# Reading the interface between a minibinder and a Hyphomicrobium NUDIX hydrolase

The surface this binder covered on the NUDIX hydrolase from Hyphomicrobium combined helices bearing leucine and aromatic side chains, a loop offering a valine and exposed backbone groups, and several arginines. The binder was a 70-residue protein with three helices.

Target sequence: MTQSEFDRVTRNDLDGVKKLSSCLLQVSSARWEFADDNASAIDAQWAEAQRANPNYFNGTIYLVDGVTISDGALRASLLRTDFKSYLYWRLAGFPDAGVLDGFGSALIRTQDGHIMLGRQRMGNVNGGQAYAPAGFIDEKDVGADGIIRIERSALREAAEETGVDPDALEKDDGYYLTRSRAQLSIGVPLRINMTAAEFVRRVEEHIRATSNSELDAIISVAGVSDIENLPMPRYMRVLMDALFAGI

Starting binder sequence: MTEAEKFREEFKKEAIANSKNKQALHQIFRKLAAQLAEAQKKYKADPGSEELKALVNEIEDYMGILPLLE

The two are predicted to dock like this:
């Protein structure tokens, strides 16, 4: 992977979606120079954030530090860092720090062709926002070979948020790479052998049975009219628009 | 100082001050959503404005940060 290809991905001002045939995500041993250079400021900000909550968790974060796309195949390297350094970078406005925020998304499609988005519970900070199940890459998703199993990450988030048996979700071919600013979403296409109506009913049962469910609804999306007035993060809107335009 | 730079400095102070305060962070999120709608309207009317583009980008970025602070 070359620095100029990474620079091209990070400096393209146009949001975009690429359909990929394959994804290979590898953990690198690289240090994050931005975090090293700003260590004192990161610690000062973290100490301030911890003032109200001394048990605020500083977990492991993986950030994309290299990207190559050739013939529809993505190869990415990811460095390990921590949440306090990641938060400092985000709060600084995504300065050029040689990294992208990479994560997996579970793009669930029902047998009748609907894409299923989770609506955040109204009590959450981002209540009412709709997007595909997603979360940080977990250390458990990293194999002994250093390969990050992004499908496993996406399936875990889908199962946790919807209550659906992960064995009922089948991987479709390829991936959808969505870039929006410093965010890099790897959409994992999944299908489930039930209708959207059945899926909604099952997720509603899960939500009712779950204290403090992250979601309060599952939204069935079949076309542009279904998302026109739906509050969504920018990366999700970029992806949905591309999908309905026939990417 | 640009509108986007001014917004960033004001946001950082408010967000850090309200870390782990879910209700306060939710009120900030709602305020940002209203500011985003206004900034997007202005940008649609003046799509050549780099300053408005930067402002829209900053507000959207920070709406994504707030859930991380709870």
């Amino acid at each position: 992977m070359t620095q100029s290809e990474f620079d091209r991905v990070t400096r393209n001002d146009l949001d975009g979606v690429k359909k990929l045939s394959s994804c290979l995500l590898q953990v690198s041993s690289a240090r994050w120079e931005f975090a090293d250079d700003n260590a004192s400021a990161i610690d000062a900000q973290w100490a301030e954030a911890q003032r109200a909550n001394p048990n605020y968790f500083n977990g492991t974060i993986y950030l994309v530090d290299g990207v190559t796309i050739s013939d529809g195949a993505l190869r990415a390297s990811l460095l390990r860092t921590d949440f306090k350094s990641y938060l400092y970078w985000r709060l600084a406005g995504f300065p050029d720090a040689g990294v992208l925020d990479g994560f997996g998304s579970a793009l669930i499609r029902t047998q009748d062709g609907h894409i299923m988005l989770g609506r955040q519970r109204m009590g959450n900070v981002n209540g009412g926002q709709a997007y595909a199940p997603a979360g940080f890459i977990d250390e458990k998703d990293v194999g002994a070979d250093g390969i990050i199993r992004i499908e496993r990450s996406a399936l875990r988030e889908a199962a946790e948020e919807t209550g659906v048996d992960p064995d009922a979700l089948e991987k479709d071919d390829g991936y959808y790479l969505t870039r929006s600013r410093a965010q890099l979403s790897i959409g994992v296409p999944l299908r489930i052998n039930m209708t959207a109506a059945e899926f909604v009913r099952r997720v509603e049962e899960h939500i009712r049975a779950t204290s403090n469910s992250e979601l309060d609804a599952i939204i069935s999306v079949a076309g542009v009219s279904d998302i026109e007035n739906l509050p969504m993060p920018r990366y999700m809107r970029v992806l949905m628009d591309a999908l309905f335009a026939g990417i | 100082m640009t509108e986007a730079e001014k917004f960033r400095e004001e946001f950082k102070k408010e967000a850090i001050a309200n870390s782990k305060n879910k209700q306060a962070l939710h009120q900030i999120f709602r305020k940002l959503a209203a500011q985003l709608a206004e900034a997007q309207k202005k940008y649609k009317a003046d799509p050549g404005s780099e300053e408005l583009k930067a402002l829209v980008n900053e507000i959207e970025d920070y709406m994504g940060i707030l859930p991380l602070l709870e």

All structures were computer models, and all effects on binding were predicted from them rather than measured. Each candidate was made from, and compared with, the current lead, meaning the best design up to that point.

## 1. I65T

With I65T, in the binder's third helix, the predicted grip on the target was far looser. Ile65 had rested against the target's Arg90 and Leu91, and the threonine variant could not be placed reliably. Lost hydrophobic contact may have been costly in this particular background. The starting design remained the current lead.

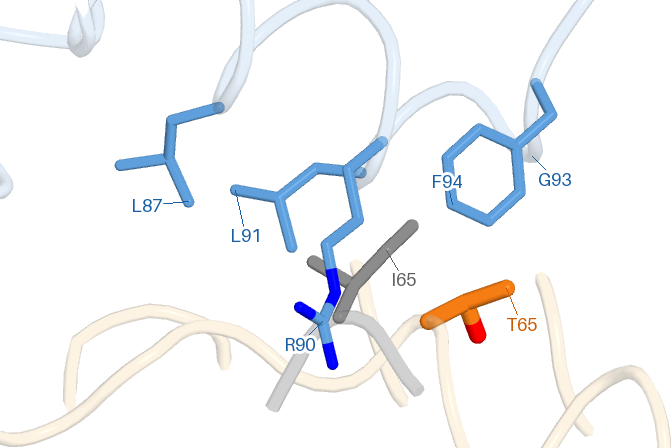
The I65T swap, with the old side chain gray, the new one orange, and target residues including Arg90 and Leu91 blue. Each close-up shows one of several predicted models, with close polar atoms joined by dashes; some don't hold up in repeat predictions, and the text doesn't count them.

## 2. K20W

K20W, in the loop after the binder's first helix, brought a large predicted loss in complex formation. Lys20 had lain against the target's Asn53 and Tyr56. No dependable arrangement emerged with tryptophan, so the idea that its rigid rings crowded this turn was only an inference. The swap was dropped.

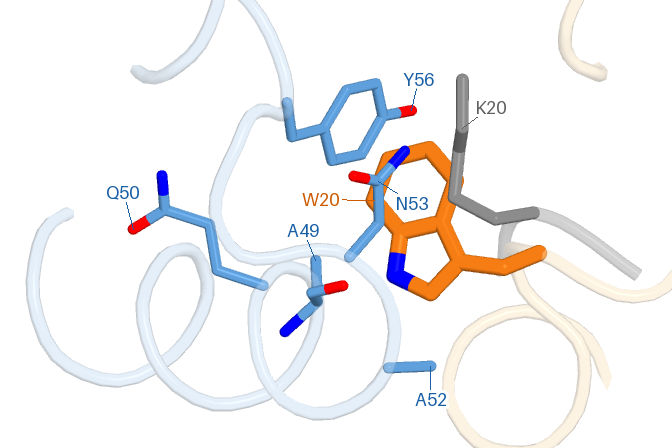
K20W laid onto the earlier design's pose, near target Ala49, Ala52, Asn53 and Tyr56.

## 3. K20G

Upon K20G, the complex was predicted to form more readily. Glycine gave up the lysine's packing and only grazed target Asn53, but binder Ile16 now reached target Ala49, and binder Leu69 settled against target Tyr56. Having no side chain, glycine allows unusual backbone angles, which may have helped the surrounding residues seat themselves. This candidate became the current lead.

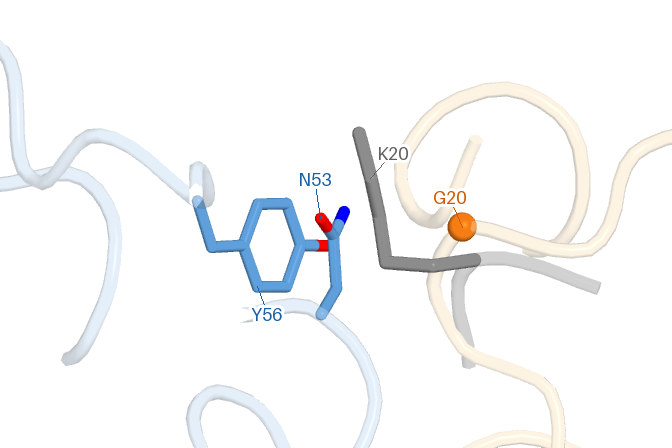
K20G beside target Asn53 and Tyr56.

## 4. G20H

The G20H variant's modelled grip was far looser than the current lead's. Histidine only brushed target Ala52 and Asn53, and a hydrogen bond to target Tyr56 passed from the backbone of binder Leu68 to that of Leu69. These small changes hardly explained the loss, although the series suggested that the turn favored glycine over large side chains. Gly20 stayed.

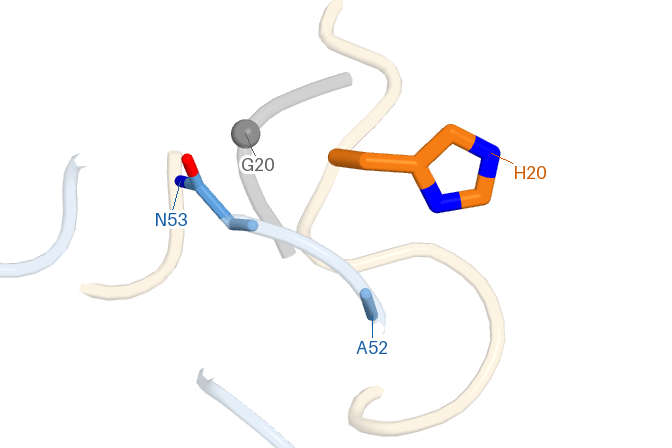
G20H beside target Ala52 and Asn53.

## 5. K12F+N57D+L68D

K12F+N57D+L68D, spanning the binder's first and third helices, meant a predicted loss in complex formation. Phe12 kept target Leu91 and added Gln45, while Asp57 formed salt bridges with target Arg181 and Arg234. Asp68, however, put a charge where leucine had met target Phe83 and Phe136. Stripping water from a carboxylate is expensive and may have outweighed the new contacts, but no swap was tested alone. None was kept.

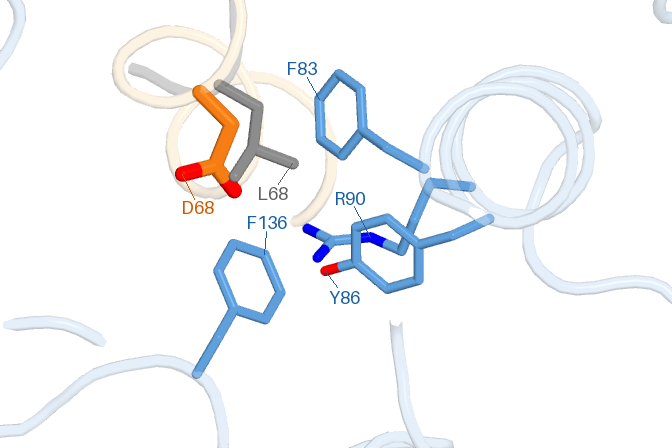
L68D among target Phe83, Tyr86, Arg90 and Phe136.

## 6. L69Q

Upon L69Q, at the end of the binder's third helix, the complex was expected to form far less readily. Leu69 had touched target Tyr56 and Leu87. The binder now sat differently, with Gln69 against target Tyr56, Phe57 and Phe83 and hydrogen-bonded to the Phe57 backbone. Leucine's nonpolar contact had probably helped fix the earlier orientation, and it was retained.

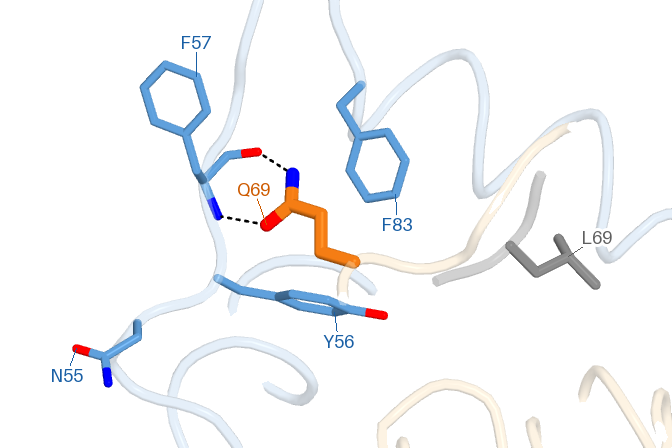
L69Q, with the old binder laid onto the new pose, near target Tyr56, Phe57 and Phe83.

## 7. E60D+L66F+E70I

With E60D+L66F+E70I, in the binder's third helix and tail, the computed grip was far looser. Glu60 had made a salt bridge with target Arg234, while Glu70 lay against target Val125 and Leu66 skimmed it. The variant had no trustworthy placement, so the effects of a shorter acid, a bulkier ring and a greasier tail could not be separated. The current lead stood.

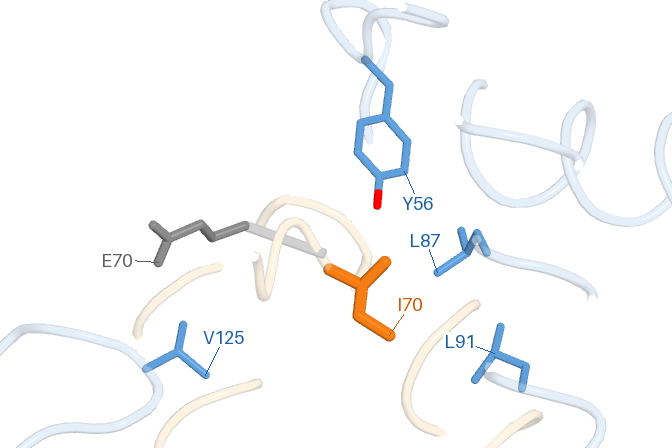
E70I laid onto the earlier design's pose, with target Tyr56, Leu87, Leu91 and Val125.

## 8. Y62Q

Y62Q, in the binder's third helix, gave a predicted gain in complex formation. Tyr62 had leaned on target Leu91 and hydrogen-bonded to its backbone, whereas Gln62 bonded to the backbone of target Arg90. The backbone of binder Asp61 also bonded to Arg90, binder Arg8 reached target Gly93, and binder Ile65 traded target Leu91 for Leu87. The slimmer amide perhaps let the helix sit more snugly. The current lead now carried K20G+Y62Q.

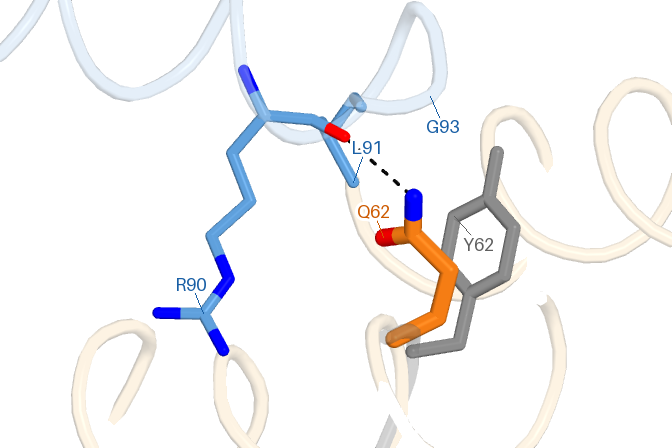
Y62Q beside target Arg90, Leu91 and Gly93.

## 9. S19T

Upon S19T, in the binder's first loop, the complex was predicted to form about as readily. Threonine's extra methyl group turned glancing encounters with target Ala49, Asn53 and Tyr56 into real packing. However, binder Asp61 and Gln62 lost their hydrogen bonds with target Arg90, possibly cancelling the benefit. The current lead was unchanged.

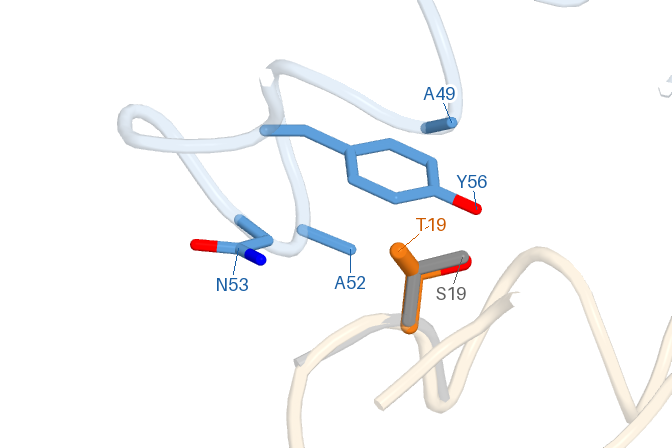
S19T among target Ala49, Ala52, Asn53 and Tyr56.

## 10. N57Q

N57Q, in the binder's third helix, left the modelled grip about the same. Asparagine and glutamine both rested on target Arg181, so lengthening the amide side chain apparently brought nothing new within reach. Asn57 stayed.

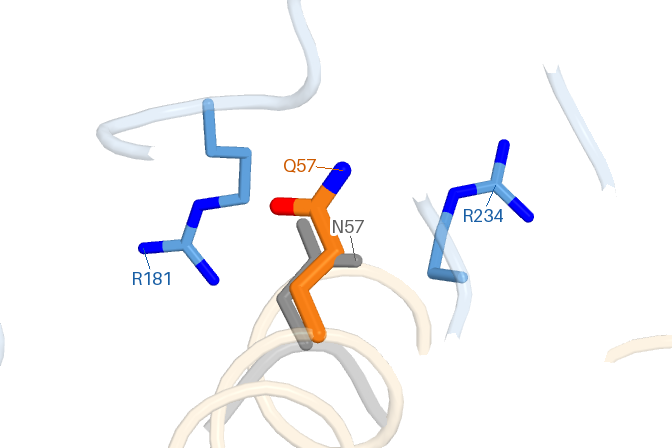
N57Q near target Arg181 and Arg234.

## 11. H26I+F29L+Q62Y

H26I+F29L+Q62Y, in the binder's second and third helices, produced a large computed loss in complex formation. His26 had hydrogen-bonded to the backbone of target Asn124 and Val125, which isoleucine's side chain cannot do. Phe29 had spanned target Val125, Asn126 and Gln129, but leucine reached only Val125. Tyr62 returned to target Leu91, undoing a favorable swap. That reversal probably contributed, while the share of each second-helix swap remained unknown. All were discarded.

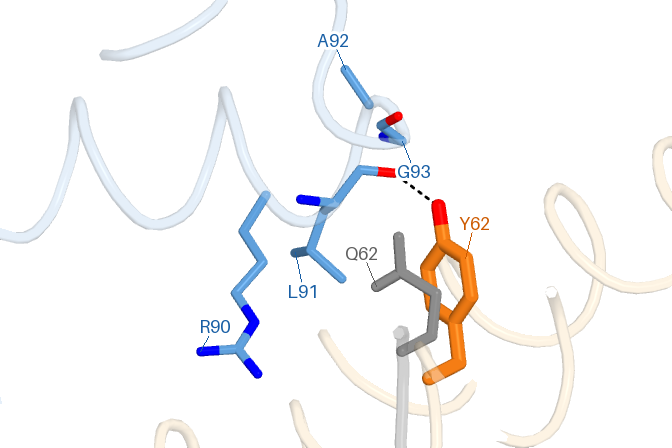
Q62Y beside target Arg90, Leu91, Ala92 and Gly93.

## 12. I16L

Upon I16L, in the binder's first helix, the complex was expected to form about as readily. Leucine kept isoleucine's contacts with target Gln45, Glu48 and Leu91 but lost Ala49, while binder Lys22 gained contact with target Asn124. The site seemed to accept either hydrophobic shape. The current lead kept Ile16.

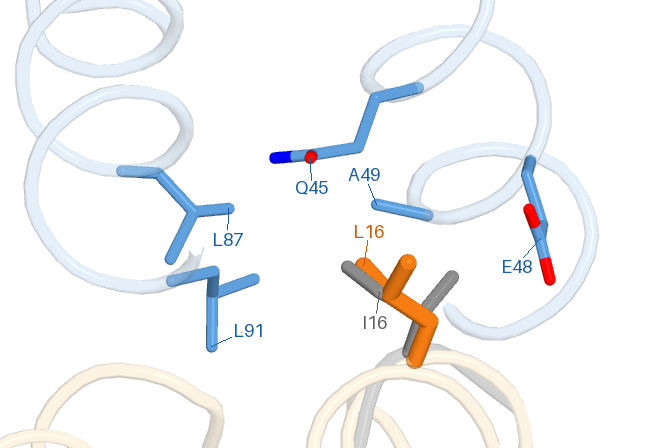
I16L among target Gln45, Glu48, Ala49 and Leu91.

## 13. E70D

With E70D, at the binder's last residue, the predicted grip was essentially no tighter or looser. Both acids lay against target Val125 and neither formed a salt bridge with the target, which may be why length mattered little. The swap was not carried forward.

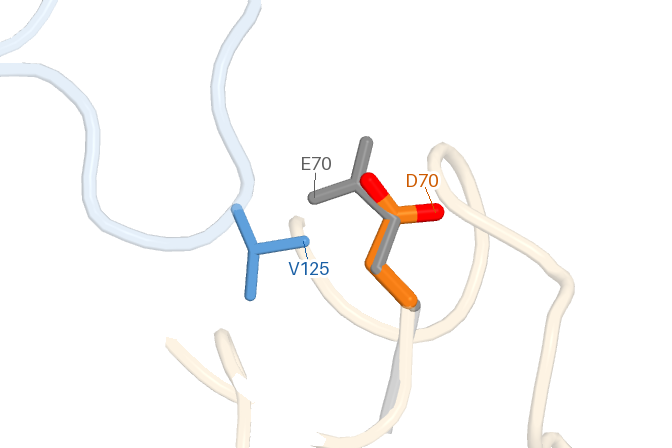
E70D beside target Val125.

## 14. I16V+S19H+P67K

For I16V+S19H+P67K, the predicted consequence for complex formation was a loss. In the binder's first helix, the smaller Val16 kept target Glu48 but let go of Gln45, Ala49 and Leu91. In the loop, His19 hydrogen-bonded to target Tyr56. In the third helix, Lys67 gave up proline's contact with target Val125 and formed a salt bridge with target Glu214. Binder Asp61 and Gln62 also lost their bonds with target Arg90. The new contacts apparently did not repay these losses, though no single swap could be blamed. The current lead held.

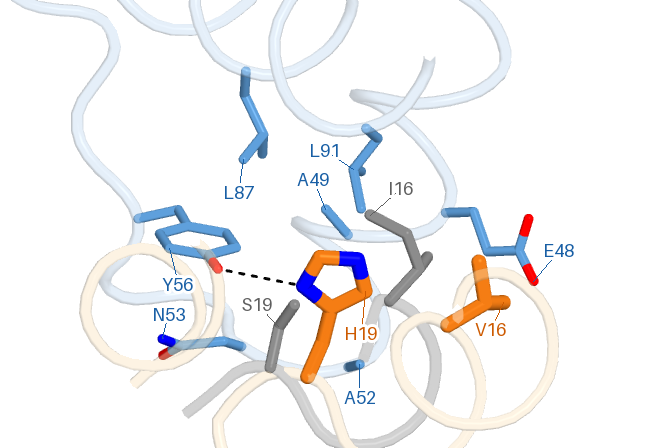
S19H and I16V near target Glu48, Ala49, Tyr56 and Leu91.

## 15. L68I

Upon L68I, in the binder's third helix, the modelled complex formed about as readily. Isoleucine still met target Phe83 and Phe136, although its backbone lacked Leu68's hydrogen bond to target Tyr56. Nonpolar contact with the rings therefore seemed more important than that bond. Leu68 stayed.

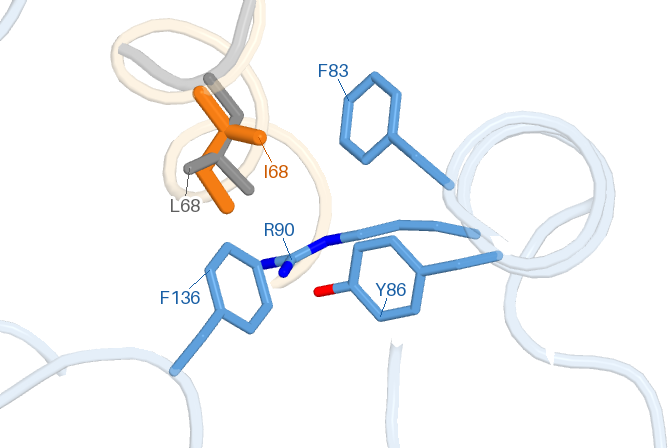
L68I among target Phe83, Tyr86, Arg90 and Phe136.

## 16. S19T+I65T+E70N

The S19T+I65T+E70N variant's predicted grip was tighter than before. In the binder's loop, Thr19 nestled against target Ala49, Asn53 and Tyr56, and at the tail Asn70 kept the contact with target Val125. Where Ile65 had touched target Leu87 and Arg90, Thr65 touched Arg90 and Leu91 and hydrogen-bonded to Arg90. Binder Leu68 also gained target Tyr86 and Arg90.

S19T alone had made little difference, and I65T had fared far worse in the starting design. Thr65 thus appeared to depend on its surroundings, perhaps including Gly20 and Gln62, and the credit belonged to the combination. This candidate became the current lead.

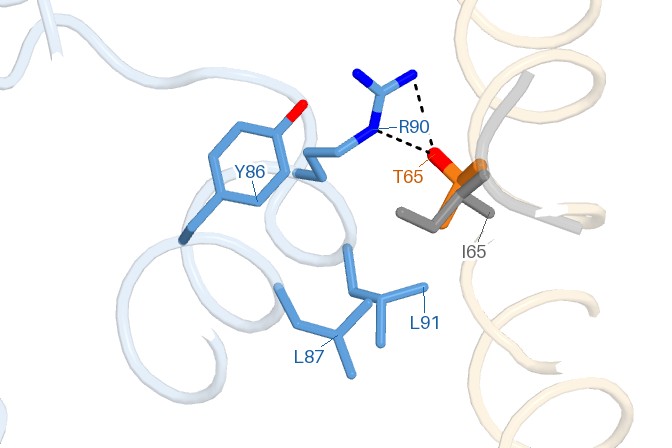
I65T among target Tyr86, Leu87, Arg90 and Leu91.

## 17. E60Q

E60Q, in the binder's third helix, led to a computed loss in complex formation. Glu60 had formed a salt bridge with target Arg181 and lain against Arg234, whereas neutral Gln60 only skimmed target Gln129, Met232 and Arg234. The binder shifted, its second helix gaining contact with target Met122 while losing some with Asn124 and Val125. Because the two side chains are similar in size, the missing charge was the likely cause. Glu60 was retained.

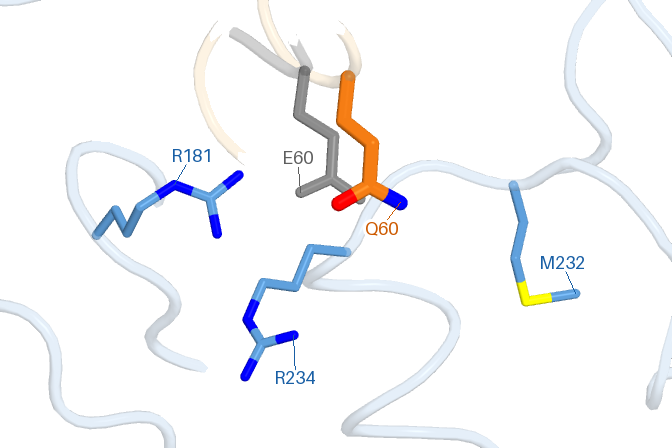
E60Q near target Arg181, Met232 and Arg234.

## The final design and what the target wants

Candidate 16 was the best overall. It carried S19T+K20G+Y62Q+I65T+E70N, had a confidently modelled interface, and was predicted to bind far better than the starting design.

Final binder sequence: MTEAEKFREEFKKEAIANTGNKQALHQIFRKLAAQLAEAQKKYKADPGSEELKALVNEIEDQMGTLPLLN

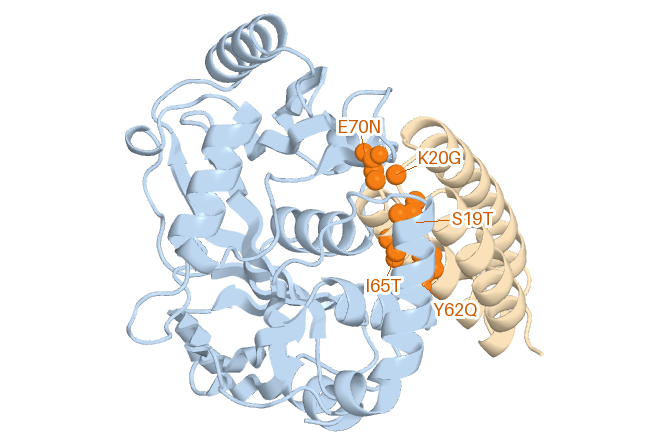
The whole final complex, with the target pale blue, the binder pale orange, and side chains that differ from the start as orange spheres.

The predictions favored nonpolar side chains over the target's hydrophobic patch: binder Phe11 and Ile16 on Leu91, binder Leu68 on Phe83 and Phe136, and binder Leu69 on Leu87. Leucine and isoleucine were about equivalent at binder positions 16 and 68. Along the target loop around Val125, the favored designs kept binder His26 for backbone hydrogen bonds and Leu25, Phe29 and Pro67 for packing, although none of these was varied alone.

Near target Arg181 and Arg234, the predictions favored an acid at binder position 60, accompanied by Asp61. Around target Arg90, they preferred glutamine to tyrosine at binder position 62, with threonine at 65 succeeding only alongside other swaps. The binder's first loop did best with glycine at 20, while positions 19, 57 and 70 tolerated conservative changes.

The models argued against bulk at binder position 20, a polar residue at 69, loss of the charge at 60 and, less certainly, a charge at 68. New salt bridges or hydrogen bonds did not rescue candidates that also gave up the hydrophobic fit at 16, 68 or 69.